# An antibody Fv against a PadR family transcription regulator

The starting design is an antibody Fv modelled across the strands and neighbouring helices of a PadR N-terminal domain-containing protein. All structures and changes in binding here are computed from predicted interfaces, and none is measured.

Target: MVQRQLSSDLLRGHVDTMILKLLQSGDKYGYEISKLIYTNSNEQYEIKEATMYSSLKRLEKDGCIISYWGDATQGGRRKYYKITPIGEDTYTQNKNDWEQAKRILERLL

Starting design: VH: EVQLVQSGAEVKKPGESLKISCKGSGYSFDGLIIGWVRQMPGKGLEWMGIIGLRNGKIRYSPSFQGQVTISADKSITTAYLQWSSLKASDTAMYYCARLSTTRGGYFDYWGQGTLVTVSS VL: DIVMTQTPLSSPVTLGQPASISCRSSQSLLGGGGVSLLSWLQQRPGQPPRLLIYKASTRFSGVPDRFSGSGAGTDFTLKISRVEAEDVGVYYCMQTHSKPYTFGGGTKVEIK

The predicted pose of the binder on its target:
Amino acid sequence: MVQRQLSSDLLRGHVDTMILKLLQSGDKYGYEISKLIYTNSNEQYEIKEATMYSSLKRLEKDGCIISYWGDATQGGRRKYYKITPIGEDTYTQNKNDWEQAKRILERLL
Amino acid sequence: EVQLVQSGAEVKKPGESLKISCKGSGYSFDGLIIGWVRQMPGKGLEWMGIIGLRNGKIRYSPSFQGQVTISADKSITTAYLQWSSLKASDTAMYYCARLSTTRGGYFDYWGQGTLVTVSS
Amino acid sequence: DIVMTQTPLSSPVTLGQPASISCRSSQSLLGGGGVSLLSWLQQRPGQPPRLLIYKASTRFSGVPDRFSGSGAGTDFTLKISRVEAEDVGVYYCMQTHSKPYTFGGGTKVEIK
């Protein structure tokens, strides 16, 4: 019996903030980010590759993250993403906004 | 090519205000992050903070928090560094530099510098 | 704060001979994939700083191949294989691994 996955529309507005949180613990490449979103959501959110890379591109253009190719000697080269000081402040603001939105919705839903 | 052009040298007295500028130009000028760097006479380089021109978000170095104001006008691709009340100890060369985001985060293009002299 | 310690403070060098500058960080500058987030800057007399090396060992565009960077983690070296008159100036290492971004104290290269 296939379990129904949570609607991606409900979570899509928070992908930027999810990525910024993950990058606070260290630089990561794209597959690693998608895997962590999946495992940290108790396997309840499988982010689409297009959604994740769209968010990464937006975050980079906004200066919230930087990127670079790794020097790994095993396997292919991987593109790593790193949070900037601007990205850290963006995460904090987004988290505070979400806390306020949560309080509002709890009163109305 | 990316260029950063700073406003000209300033001679000021203690207590005066000052705002200096760093205007970016170039072939593709989007997503710009500008850092400000101080160099006191005969001394090394000190990071003062960064600003994202697209979103106006700022991060100060702790040593400069509350000492200066960093701001931007994205419509003219310009970052600013501002003092409300200059001290003689603010005498220094001030550089702006671009933080590259696509190859590991480093300051790749630098302005020519703005010499600020504050004398009593 | 990550402290960046450069040695020597001054490096007088005979024209055409090599120079070697050391930079040590108080914490690892390693990011992902074996990359160290360390740059080298050159400041010629009366000029702004200019980027030479990023990611510890990658030369920036237009930088002559007599400049090379090496090292990883906490210990880094900039080498000039054959010093030319135009190489006179102060060299700085800089880290962009963690805020606040910090510079080494500088190494003055001069012709003796």

Numbering is sequential along each chain. Antibody residues are marked heavy or light, and unmarked residues belong to the target.

Heavy Thr101, heavy Arg103 and heavy Gly104 in CDR-H3 pair their backbone with that of Ser67, while CDR-L1 lies along Tyr68 to Asp71. CDR-H1 and CDR-H2 form salt bridges with Lys61 and Asp62 at the end of one helix. CDR-H2 and CDR-L3 cover another helix, from Pro85 to Thr90.

Each variant is compared with the baseline, the best design up to that point.

## Light Gly33Ala

This replacement gives a predicted loss. Light Gly33 in CDR-L1 shares a backbone hydrogen bond with Asp71, which alanine exchanges for packing against Gly70 and Tyr80. Further away, the salt bridge from heavy Asp30 to Lys61 and the contact of heavy Lys57 with Thr90 disappear, suggesting that even a methyl group here shifts the fit. Glycine stays.

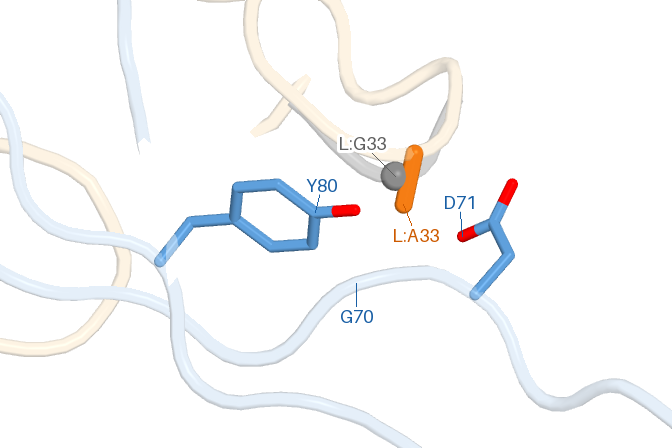
Light Gly33Ala is shown with the old residue in gray, the new one in orange, and target Gly70, Asp71 and Tyr80 in blue. Here and below, any dashes link polar atoms that lie close in one sampled model; the discussion ignores those that don't recur across predictions.

## Heavy Ile33Asn/Gly104Val

The pair brings a large predicted loss and is dropped. In the baseline, heavy Ile33 rests on Gly63 and heavy Gly104 bonds to the Ser67 backbone, but the variant cannot be placed reliably. Asparagine may weaken a nonpolar contact, or branched valine may distort the backbone pairing; their effects cannot be separated.

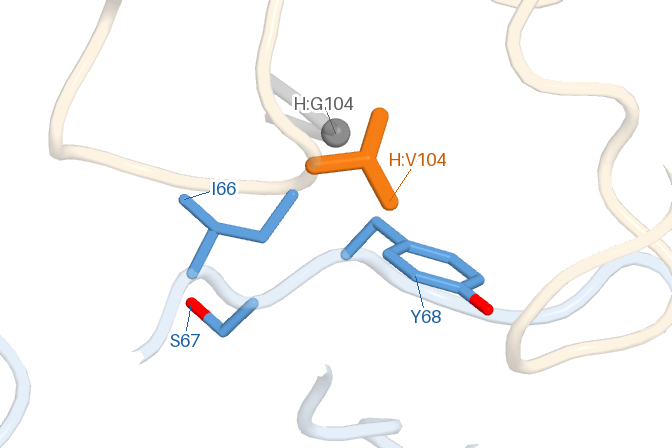
Heavy Gly104Val is overlaid on the baseline pose beside target Ile66, Ser67 and Tyr68.

## Light Val35Ala

Predicted binding is essentially unchanged. Light Val35 touches Tyr68 and Gly70, whereas the shorter alanine reaches only Tyr68, so the Gly70 contact seems to add little. The baseline keeps valine.

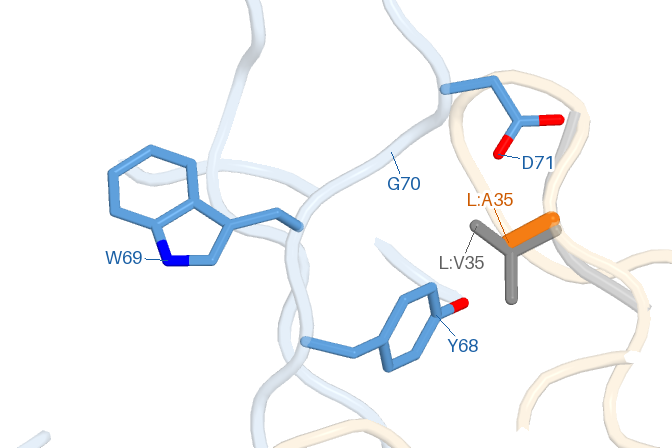
Light Val35Ala appears with target Tyr68, Trp69, Gly70 and Asp71.

## Heavy Gly52Ala

The result is a predicted gain. Heavy Gly52 in CDR-H2 only grazes Ile86, while alanine also brushes Asp62 and Gly63. Nearby, heavy Lys57 switches from packing against Thr90 to hydrogen bonding with it. The methyl group may fill a small gap or steady the loop, though such faint contacts do not settle the reason. Heavy Ala52 joins the baseline.

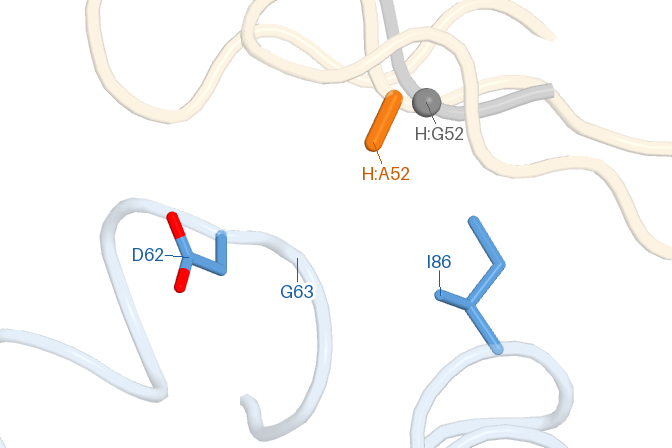
Heavy Gly52Ala is drawn with target Asp62, Gly63 and Ile86.

## Heavy Arg54His/Thr101Trp

Together these produce a predicted loss. Heavy Arg54 forms a salt bridge with Asp62, although it also lies near the like charge of Lys61. Histidine touches both residues without that bridge, and the one between heavy Asp30 and Lys61 goes too. Heavy Trp101 preserves threonine's contacts with Ile66 and Ser67 and adds packing against Glu60. The lost charge pairs may outweigh that packing, but neither replacement is isolated, and neither is kept.

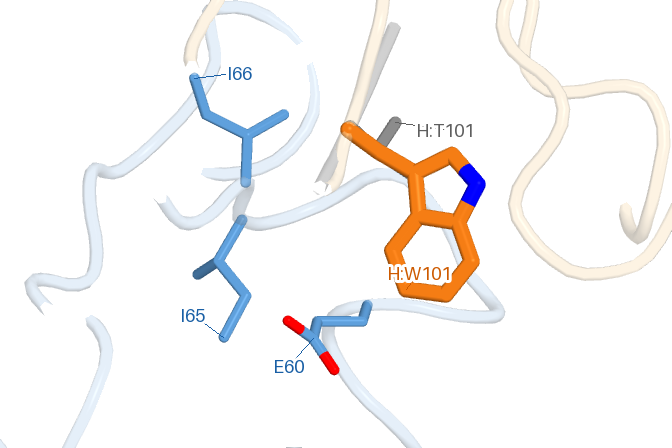
Heavy Thr101Trp is shown near target Glu60, Ile65 and Ile66.

## Light Gly32Lys

A large predicted loss follows, leaving the baseline as it is. The backbone of light Gly32 hydrogen bonds to Tyr68, and with lysine there is no dependable model of the complex. This turn of CDR-L1 may need glycine's flexibility or lack room for a long side chain.

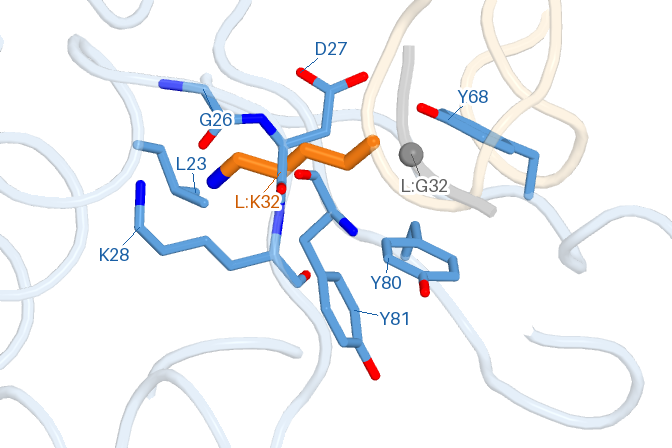
Light Gly32Lys is superimposed on the baseline pose among target residues including Asp27, Lys28, Tyr68 and Tyr80.

## Light Gly33Arg

This variant shows a large predicted loss and is set aside. Where glycine bonds to the Asp71 backbone, arginine leaves the placement of the antibody uncertain. Since alanine also loses here, crowding or backbone strain is a likelier common cause than charge.

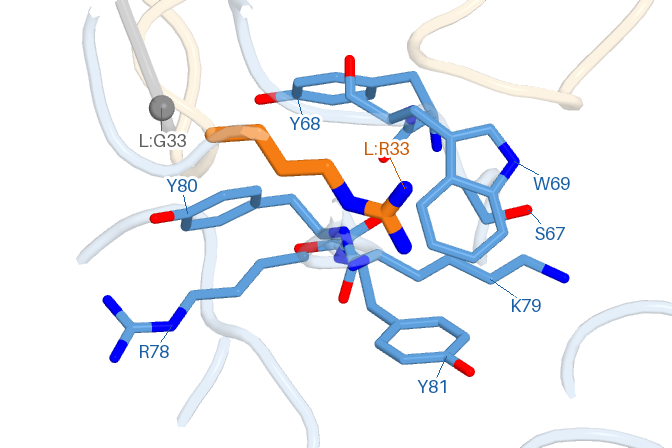
Light Gly33Arg is laid over the baseline pose near target Tyr68, Trp69, Arg78, Lys79 and Tyr80.

## Heavy Asp30Glu/Asn55Lys

These replacements yield a predicted gain. Heavy Glu30 retains the packing and salt bridge that aspartate makes with Lys61. Heavy Asn55 hydrogen bonds to the backbone of Asp62, whereas lysine lies against that residue and pairs with its carboxylate. The new salt bridge is a plausible contributor, but glutamate's longer reach could also matter. Both are carried forward.

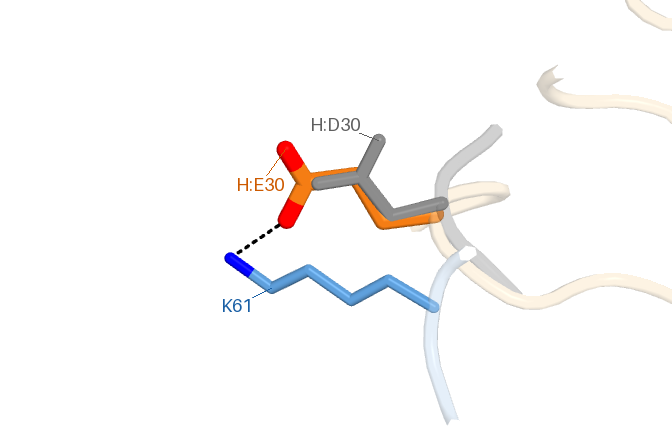
Heavy Asp30Glu is drawn beside target Lys61.

## Light Gly33Ser/Val35Thr

Here the predicted loss is large, and the baseline stands. Light Gly33 bonds to Asp71 and light Val35 covers Tyr68 and Gly70, but the more polar pair has no trustworthy pose to compare. Removing glycine is the natural suspect given the earlier variants, although threonine may contribute.

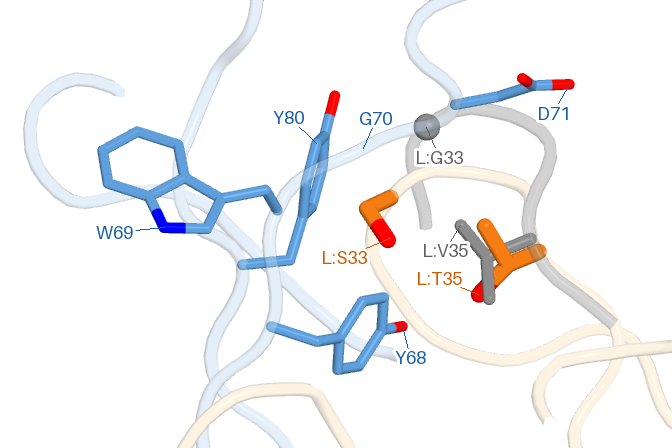
Light Gly33Ser/Val35Thr is overlaid on the baseline pose with target Tyr68, Trp69, Gly70, Asp71 and Tyr80.

## Heavy Thr101Arg

Arginine causes a large predicted loss. In the current baseline, heavy Thr101 sits against Glu60 and Ile66 while its backbone bonds to Ser67. Despite the nearby acidic Glu60, the variant finds no convincing position on the target. A long, charged side chain may disturb the backbone pairing, though no reliable contacts confirm this. Threonine remains.

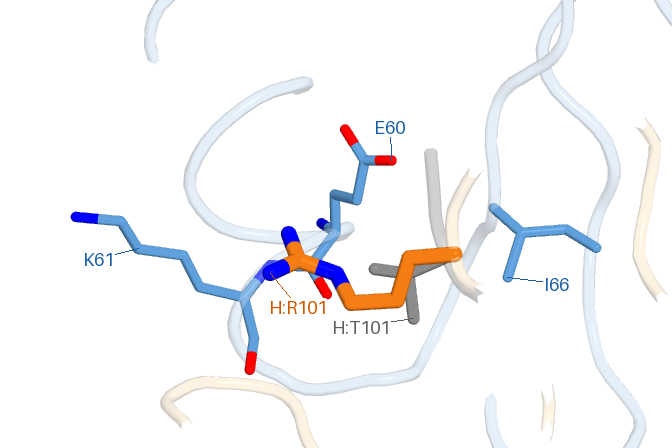
Heavy Thr101Arg appears with target Glu60, Lys61 and Ile66.

## Light Gly33Arg with heavy Glu30 and heavy Lys55 present

On this baseline, the replacement again gives a large predicted loss and is not kept. Light Gly33 still bonds to Asp71, and the arginine variant still cannot be placed with confidence. The heavy chain changes evidently do not compensate.

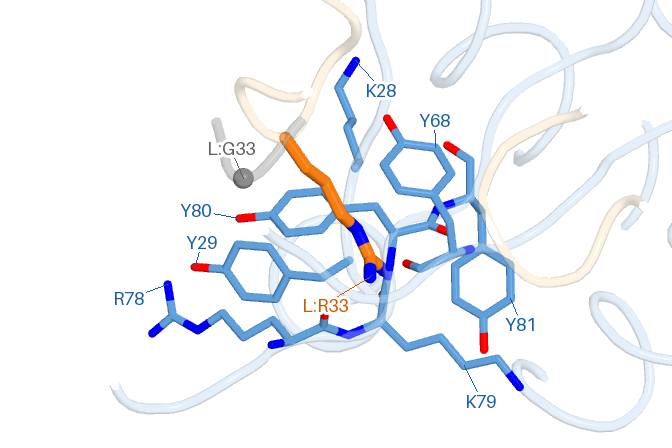
Light Gly33Arg is superimposed on the baseline pose near target Lys28, Tyr29, Tyr68, Arg78 and Tyr80.

## Heavy Ile33Ser/light Thr96Trp

The combination ends in a large predicted loss. In the baseline, heavy Ile33 lies against Gly63 and light Thr96 in CDR-L3 just reaches Lys82. The variant adopts a different pose in which neither new residue holds a consistent target contact. Lost nonpolar packing, the bulk of tryptophan or both could be responsible, and both replacements are discarded.

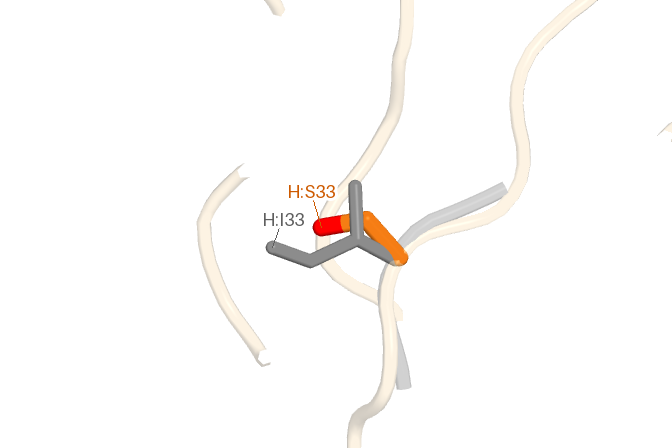
Heavy Ile33Ser is shown with the baseline antibody laid onto the new pose and no target residue close enough to draw.

## Heavy Ala52Lys/light Gly33Gln

A large predicted loss rules out this pair. Heavy Ala52 skims Asp62, Gly63 and Ile86, and light Gly33 bonds to Asp71; with the longer side chains, the pose is unresolved. The result fits the other replacements of light Gly33, so it says little about lysine alone.

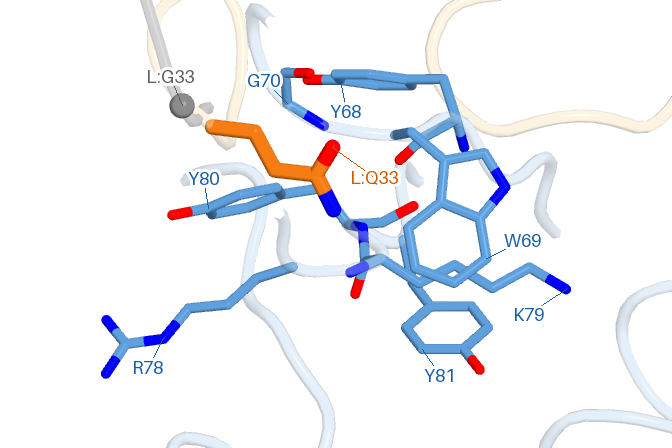
Light Gly33Gln is laid over the baseline pose beside target Tyr68, Trp69, Gly70 and Arg78 to Tyr81.

## Light Lys99Ser

Serine delivers a predicted gain and is kept. Light Lys99 in CDR-L3 contacts Pro85 and forms a salt bridge with Glu88. Serine retains only the Pro85 contact, but heavy Arg59 now pairs with Glu88 as well as Asp89. Removing lysine may free Glu88 for a better placed partner and ease the crowding of positive charge. Heavy Thr101 gives up a hydrogen bond to Ser67, although their backbones stay paired.

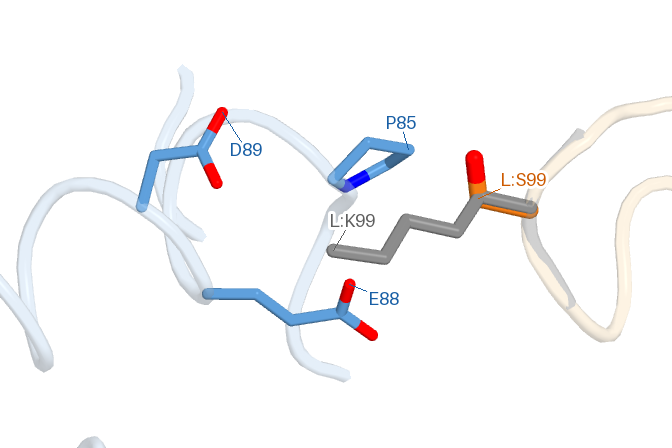
Light Lys99Ser is drawn with target Pro85, Glu88 and Asp89.

## Heavy Asp30Glu/Gly52Ala/Asn55Lys with light Lys99Ser

The best design of the series combines these replacements. It shows a large predicted gain over the start, and its interface is modelled with confidence.

Final design: VH: EVQLVQSGAEVKKPGESLKISCKGSGYSFEGLIIGWVRQMPGKGLEWMGIIALRKGKIRYSPSFQGQVTISADKSITTAYLQWSSLKASDTAMYYCARLSTTRGGYFDYWGQGTLVTVSS VL: DIVMTQTPLSSPVTLGQPASISCRSSQSLLGGGGVSLLSWLQQRPGQPPRLLIYKASTRFSGVPDRFSGSGAGTDFTLKISRVEAEDVGVYYCMQTHSSPYTFGGGTKVEIK

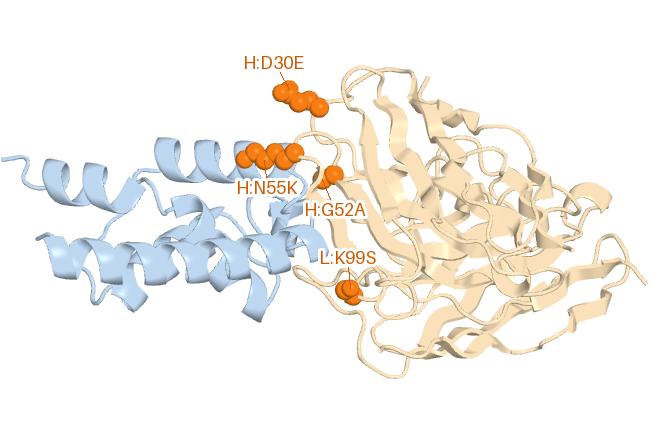
The whole final complex shows the target in pale blue and the antibody in pale orange, with side chains that differ from the start as orange spheres.

## What this target wants from a binder

Along Ser67 to Asp71, the predictions favor close backbone contact. Heavy Thr101, heavy Arg103 and heavy Gly104 pair with Ser67, while light Gly32 and light Gly33 bond to Tyr68 and Asp71. Small or medium nonpolar side chains suit Tyr68, with leucine at light 37 and either valine or alanine at light 35.

On the helices, they favor complementary charges: an acid at heavy 30 for Lys61, basic residues at heavy 54 and heavy 55 for Asp62, and heavy Arg59 for Glu88 and Asp89, with a small neutral residue at light 99. Nonpolar packing accompanies these, from heavy Ile33 on Gly63, heavy Ile50 on Pro85 and Ile86, and light Tyr101 on Pro85. Alanine is preferred to glycine at heavy 52.

The predictions argue most clearly against replacing light Gly32 or light Gly33 and against arginine at heavy 101. Changes to heavy Ile33, heavy Arg54, heavy Gly104 and light Thr96 also call for caution, although their predicted losses come only from paired replacements.